Substitutions in a nanobody against 6-carboxy-5,6,7,8-tetrahydropterin synthase

Target, the gammaproteobacterial synthase: MYSIITKVTYEYAHRLMYHQGKCRHVHGHSGEVTVELTASVLNENGFVMDFNDIKTPLKQWINEHWDHAYLANRHDPLLPTLQANGMKIFIFDAEPSAEVMAAFLYWKINDFITRPEVRVKRVTVRETCTGSASYEPEHH

Starting nanobody (VHH), the binder: QVQLQESGGGLVQAGGSLRLSCVASGRPFSGSISVWFRQAPGKERKFVAAIFGEDISYAESVKGRFTISRDNAKNTVHLQMNSLKPEDTAVYYCHSYLFSTLKHYWGKGTQVTVSS

This is the structural model for those sequences.
């Protein structure tokens, strides 16, 4: 089993509407996502996958959707005001915690994988101020 | 207690279609990530499709042929499988990660067999 790791950084704002304490208020982070990919066999160039073949589309997707965006729960009452003012928004069907962000990216990254031998092993979302959360599905 | 039950599998000729359903009991699919996996005999379980809110992802091998969808009123996730190929033969599993419980849930699977 072979593995590679790539990282992308971005700036975002969010809030966790139902949490006690400071996180219920809008606040921002310099975020970092770390993606680990694995494969059982290497390609003809001796790679799991060329780093640029995963990093480039991942960075492009993050730049388009999360970077400089407000990450929001679909039920966030701030959404109509932010949308009316033309703010960049990304909507989740849950609280936009680091855990939810990691789980979302874990499955989204499959859109960028073009080899059947390559799997997403783990996604880690780091909030430089508060720590990190990782997601990988339970194995059966 | 959350339970997932798949249905809609069966035998179909190559080029045919099937529609899989996964019904959840105990908790709604809203606020979850729902995923279809498949496992061919002697192989590892592989990702097929995922849905989270309005965001959808597919494995490369099924893009353009399979469509995942969710019906929150019926608490059901579907996988519409068109243009089926013999290599799509597998047991298909419904999986859900619920953010309200922070737990993973698996169905028992449904067999799909595509004959040439």
């Amino acid at each position: 089993m072979y593995s590679i790791i790539t990282k992308v950084t971005y700036e975002y704002a969010h809030r966790l509407m139902y949490h006690q304490g400071k996180c219920r208020h809008v606040h921002g982070h310099s975020g970092e996502v770390t993606v680990e990919l694995t494969a059982s066999v290497l390609n003809e160039n001796g790679f799991v996958m060329d780093f640029n073949d995963i990093k480039t589309p991942l960075k492009q997707w993050i730049n388009e959707h999360w970077d400089h965006a407000y990450l929001a729960n679909r039920h966030d009452p701030l959404l109509p005001t932010l949308q009316a003012n033309g703010m960049k928004i990304f909507i989740f069907d849950a609280e936009p915690s680091a855990e939810v962000m990691a789980a979302f990216l874990y499955w989204k990254i499959n859109d960028f994988i073009t080899r059947p031998e390559v799997r997403v092993k783990r996604v880690t979302v780091r909030e430089t101020c508060t720590g990190s959360a990782s997601y990988e599905p339970e194995h059966h | 207690q959350v339970q997932l039950q798949e249905s809609g599998g069966g035998l179909v000729q190559a080029g045919g279609s099937l529609r899989l359903s996964c019904v959840a009991s105990g908790r709604p699919f809203s606020g979850s990530i729902s995923v279809w996996f498949r496992q061919a005999p002697g192989k590892e379980r592989k990702f097929v499709a995922a849905i989270f809110g309005e965001d959808i992802s597919y494995a490369e091998s099924v893009k353009g042929r399979f469509t995942i969808s969710r019906d929150n009123a019926k608490n059901t996730v579907h996988l519409q499988m068109n243009s089926l190929k013999p290599e799509d033969t597998a047991v298909y599993y419904c999986h859900s990660y619920l953010f309200s419980t922070l737990k993973h849930y698996w169905g028992k699977g449904t067999q799909v067999t595509v004959s040439s």

The site centred on a target helix carrying V100, A103, F104, W107, K108, N110 and D111, with F92, D93 and A94 nearby. The binder's I33, V35, F37, F47 and A50 gathered around target W107, CDR2 lay along the helix, and CDR3 reached target A94, V100, A103 and Y135. Numbering is sequential along each chain, with no antibody scheme applied.

Every structure and binding outcome here was computed, and none was measured. Each trial altered the incumbent, the best design up to that point, and was compared with it.

Trial 1 combined F52→V in CDR2 with Y97→D in CDR3, and the pair greatly weakened predicted binding. F52 had rested against target F92, D93, V100 and F104, and Y97 against target Y135. The variant could not be placed reliably, so its contacts were unknown. Losing either aromatic ring could have been responsible.

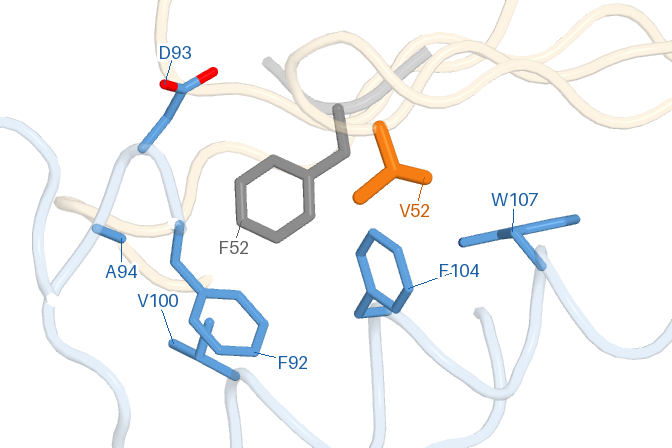
F52→V beside target F92, V100, F104 and W107, with the old side chain gray, the new one orange and target residues blue. Here and below, any dashes link polar atoms that lie close in one sampled model; the discussion ignores those that don't recur across predictions.

Trial 2 made E54→D and I56→T in CDR2, and the modelled interface bound better. E54 had only grazed target R74, whereas the shorter D54 formed a salt bridge with it. I56 had brushed target K108 and D111, while T56 hydrogen-bonded to K108 through backbone. Either polar contact could have supplied the gain. Both substitutions were carried forward.

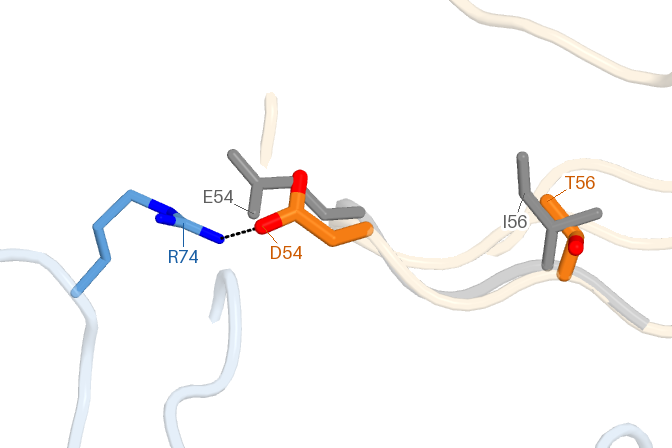
E54→D and I56→T, with target R74.

In trial 3, given I33→V in CDR1 and A50→F in CDR2, predicted binding stayed about level. V33 kept target W107 but no longer reached A103, while F50 added target F104 to its contact with W107. Binder D55 lost its salt bridge to target K108. Gains and losses may have cancelled, and the incumbent stayed.

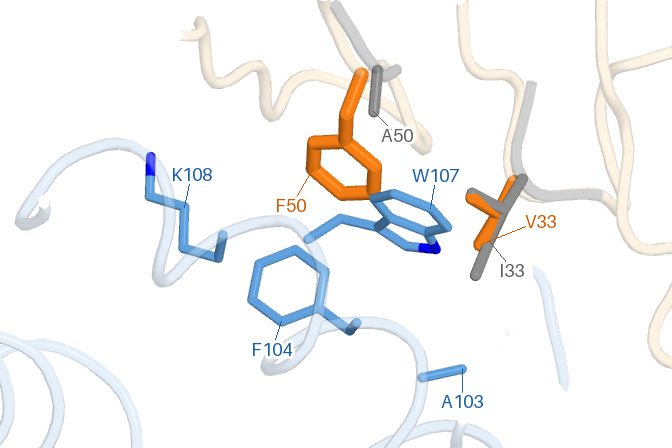
I33→V and A50→F near target A103, F104, W107 and K108.

Trial 4 made L102→R in CDR3, and the variant was predicted to bind better than the incumbent. The leucine had made no lasting target contact, and the arginine only skimmed target E99. A positive charge near that acid may have helped, though so faint a contact explained little. R102 was kept.

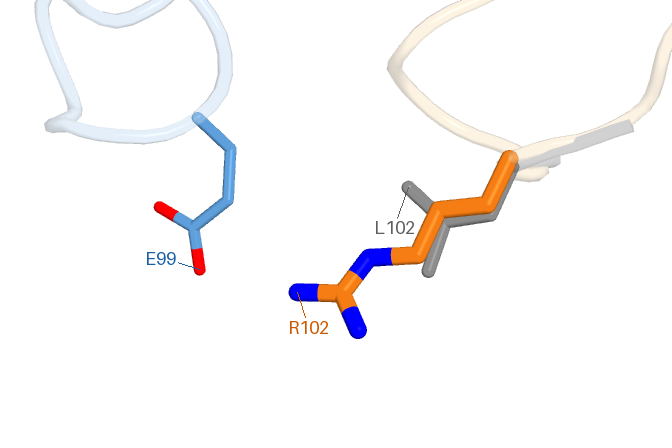
L102→R with target E99.

Trial 5, Y58→S in CDR2, had essentially no effect on predicted binding. Serine kept the backbone hydrogen bond to target D111, suggesting that the ring was dispensable. Binder K63 traded its packing and hydrogen bond with D111 for a salt bridge to the same residue. The incumbent retained Y58.

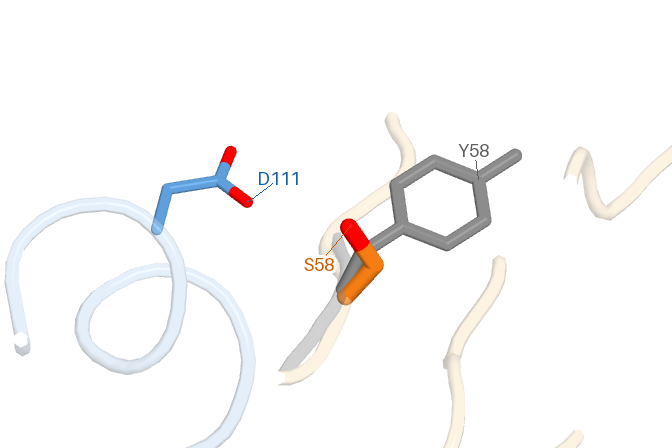
Y58→S with target D111.

For trial 6, G31→P in CDR1 with D54→P in CDR2, the modelled interface bound worse. P31 settled against target D93 and A94, where glycine had barely reached D93, but P54 gave up the salt bridge to target R74. That loss, or the constraint either proline placed on its loop, may have outweighed the new packing. Neither was kept.

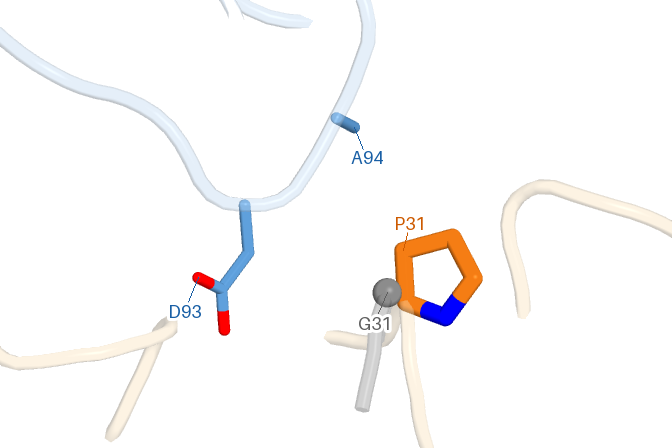
G31→P beside target D93 and A94.

In trial 7, given H95→W and H104→D in CDR3, predicted binding rose. H95 had made no persistent target contact, but the larger W95 reached target W107, joining the nonpolar group around it. D104 lost the histidine's faint contacts with target Y135, P137 and E138. The tryptophan packing was the likelier cause, though it was never tested alone. Both entered the incumbent.

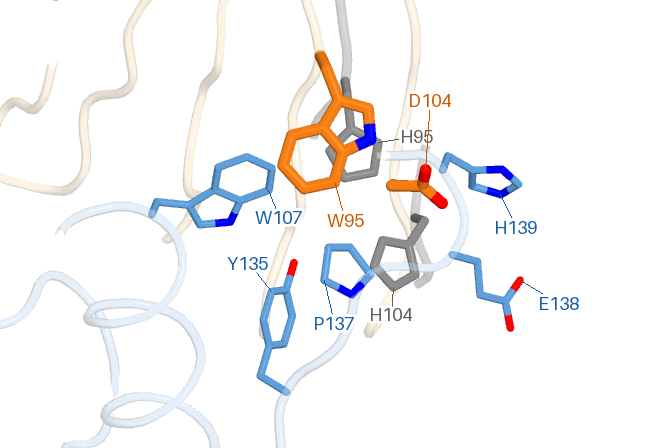
H95→W and H104→D, with target W107, Y135, P137 and E138.

Trial 8 paired S30→H in CDR1 with S57→A in CDR2, and the variant was predicted to bind about as well as the incumbent. H30 remained peripheral, brushing target R74 and H75 as well as D93. A57 still lay against target K108 and D111 but lacked the serine's hydrogen bond to the backbone of target W107, so that bond appeared expendable. Binder F52 shifted from target F92, D93 and V100 toward W107 and K108. Neither substitution was adopted.

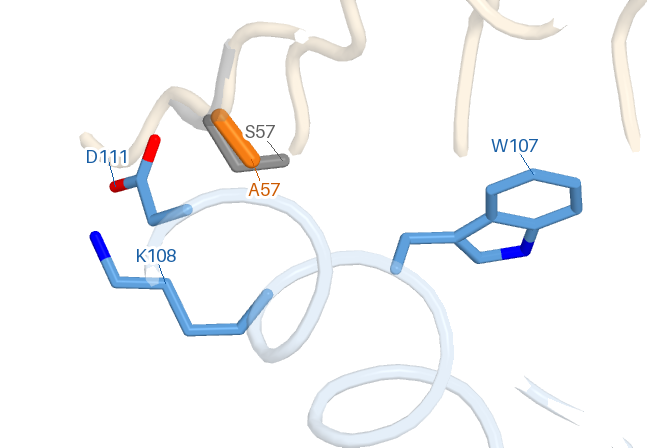
S57→A among target W107, K108 and D111.

Trial 9, G31→R with F52→G, sharply weakened predicted binding. No dependable complex emerged, leaving the new contacts unknown. Glycine removed the ring that had covered target F92, V100 and F104, a plausible cause in light of trial 1, although a bulky arginine at position 31 could also have contributed.

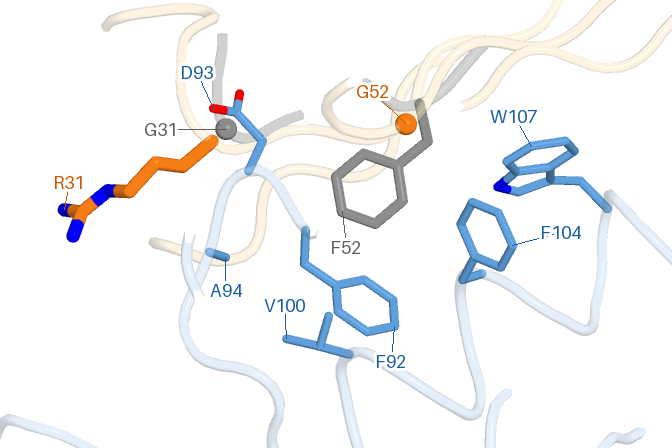
F52→G and G31→R near target F92, D93, V100 and F104.

For trial 10, L98→F in CDR3, the modelled interface bound much as before. Neither side chain held a contact with the target, so the added ring apparently had nothing to engage. Neighbouring binder F99 lost touch with target A103 at no evident cost. L98 remained.

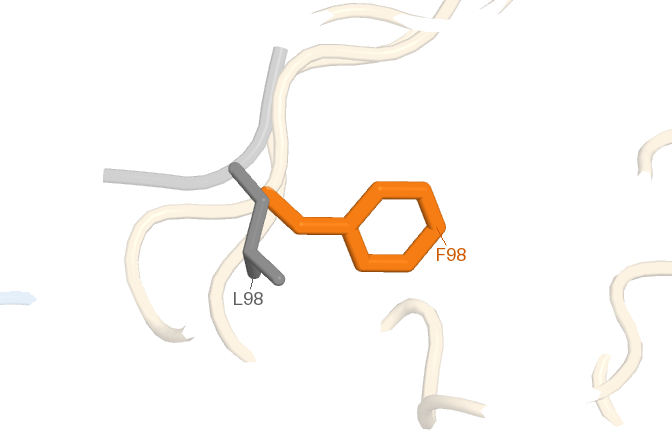
L98→F, with no target residue close enough to draw.

In trial 11, given G31→K and D55→S in CDR2, predicted binding dropped. K31 lost the glycine's light contact with target D93. S55 still touched target F104 but gave up the aspartate's packing and salt bridge with target K108. Binder F52 shifted as in trial 8, where the move had been tolerated. Either substitution could have caused the drop, and both were discarded.

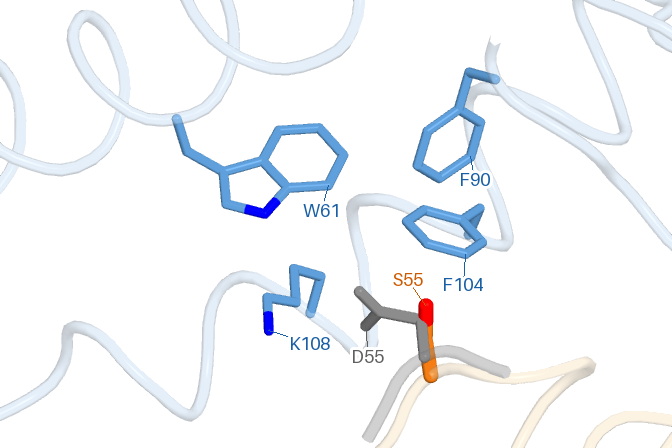
D55→S near target W61, F90, F104 and K108.

Trial 12 made K103→R in CDR3, and the variant was predicted to bind about as well as the incumbent. The positive charge was conserved, and neither residue engaged the target steadily. Binder I33 and F99 slipped off target A103, and F52 off target D93, without apparent penalty. K103 stayed.

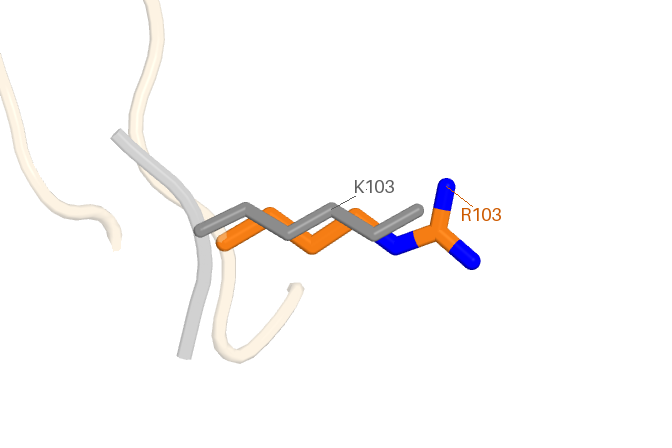
K103→R, with no target residue near enough to show.

Trial 13, S57→V, weakened predicted binding. Valine packed more widely, against target W107, K108, N110 and D111, but could not make the serine's hydrogen bond. Since alanine had been tolerated without that bond, the branched bulk was the likelier problem. Consistent with crowding, binder D55 lost its packing on target K108, and T56 its hydrogen bond there. S57 was retained.

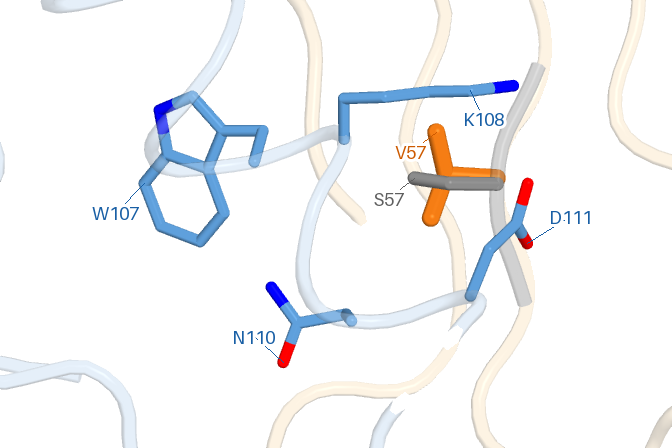
S57→V among target W107, K108, N110 and D111.

For trial 14, D55→Q, the modelled interface bound essentially no differently. Glutamine left target K108, salt bridge included, and lay against target F90 and F104. The charge was therefore not required, perhaps because the longer side chain compensated by packing. This also made the lost bridge alone a doubtful explanation for trial 11. The incumbent kept D55.

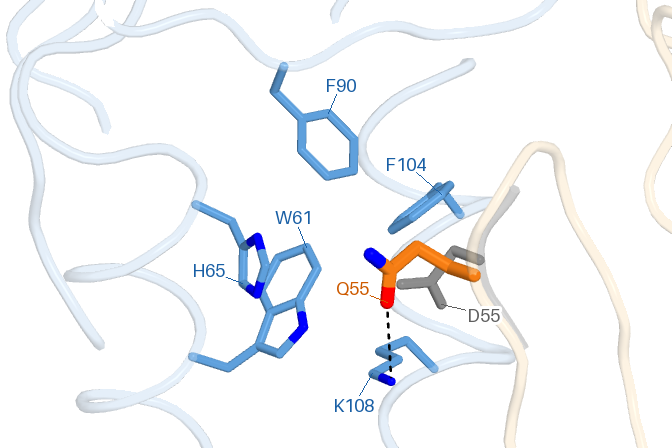
D55→Q near target F90, F104 and K108.

In trial 15, given F52→Y and G53→W in CDR2, predicted binding fell steeply. G53 had only grazed target R74 and D93, but W53 took over much of the surface F52 had covered, namely target D93, V100 and F104. Y52 lay against target F104, W107 and K108. Binder D54 came near the like-charged target D93, and T56 lost its hydrogen bond to target K108. The added bulk probably rearranged the loop, though neither substitution was isolated. The incumbent stood.

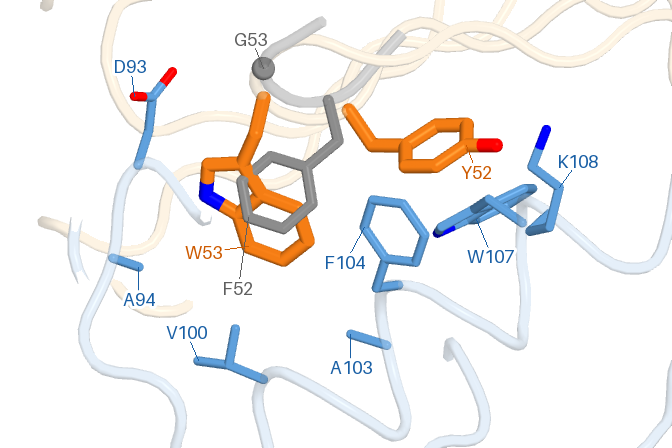
F52→Y and G53→W against target D93, V100, F104, W107 and K108.

Trial 16 made T56→K, and the variant was predicted to bind about as well as the incumbent. The backbone hydrogen bond to target K108 survived, as might be expected of a contact that does not use the binder's side chain. T56 remained.

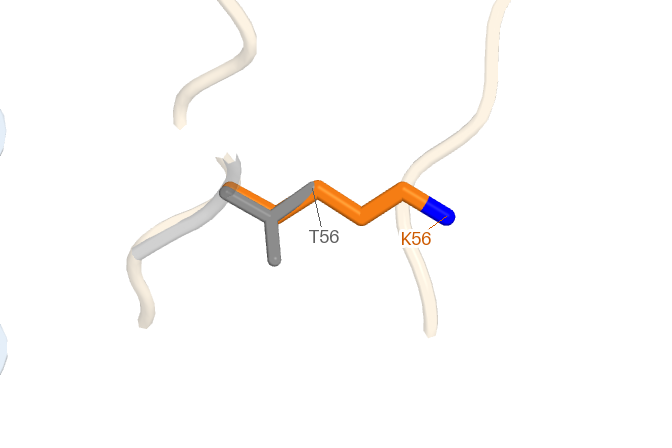
T56→K, with no target residue within drawing range.

The best design overall came from trial 7 and carried E54→D, I56→T, H95→W, L102→R and H104→D. It was predicted to bind far better than the starting nanobody, through a confidently modelled interface.

Final sequence: QVQLQESGGGLVQAGGSLRLSCVASGRPFSGSISVWFRQAPGKERKFVAAIFGDDTSYAESVKGRFTISRDNAKNTVHLQMNSLKPEDTAVYYCWSYLFSTRKDYWGKGTQVTVSS

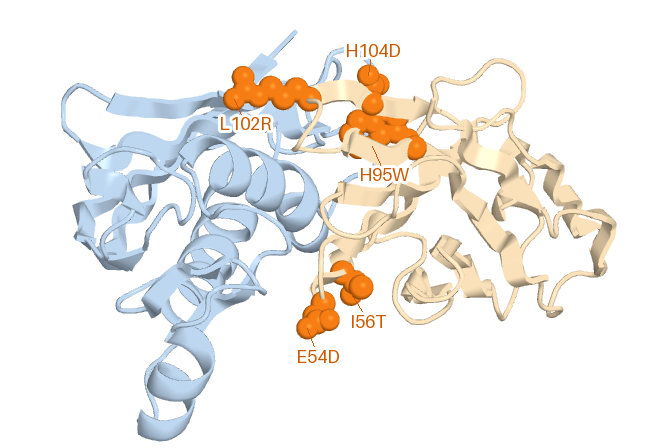
The whole final complex, with the target pale blue, the binder pale orange and side chains that differ from the start as orange spheres.

The predictions favored a binder that surrounded target W107 with nonpolar side chains, here I33, V35, F37, F47, A50 and W95, and covered the patch around target V100 and F104 with F52 and F99. At the polar rim, they favored aspartate at binder position 54 facing target R74, a small serine or alanine at 57, and backbone hydrogen bonds from 56 and 58 to target K108 and D111. Arginine was preferred to leucine at binder 102, near target E99. Salt bridges from binder E44 to target R119 and from binder R70 to target D93 were present but untested.

Binder positions 55, 56, 58, 98 and 103 each tolerated an alternative without predicted gain. The clearest thing to avoid was a branched valine at 57. Every variant that replaced binder F52 or G31 also fared worse, as did the one that enlarged G53, but each carried a second substitution, so the case for preserving that phenylalanine and those glycines remained an inference.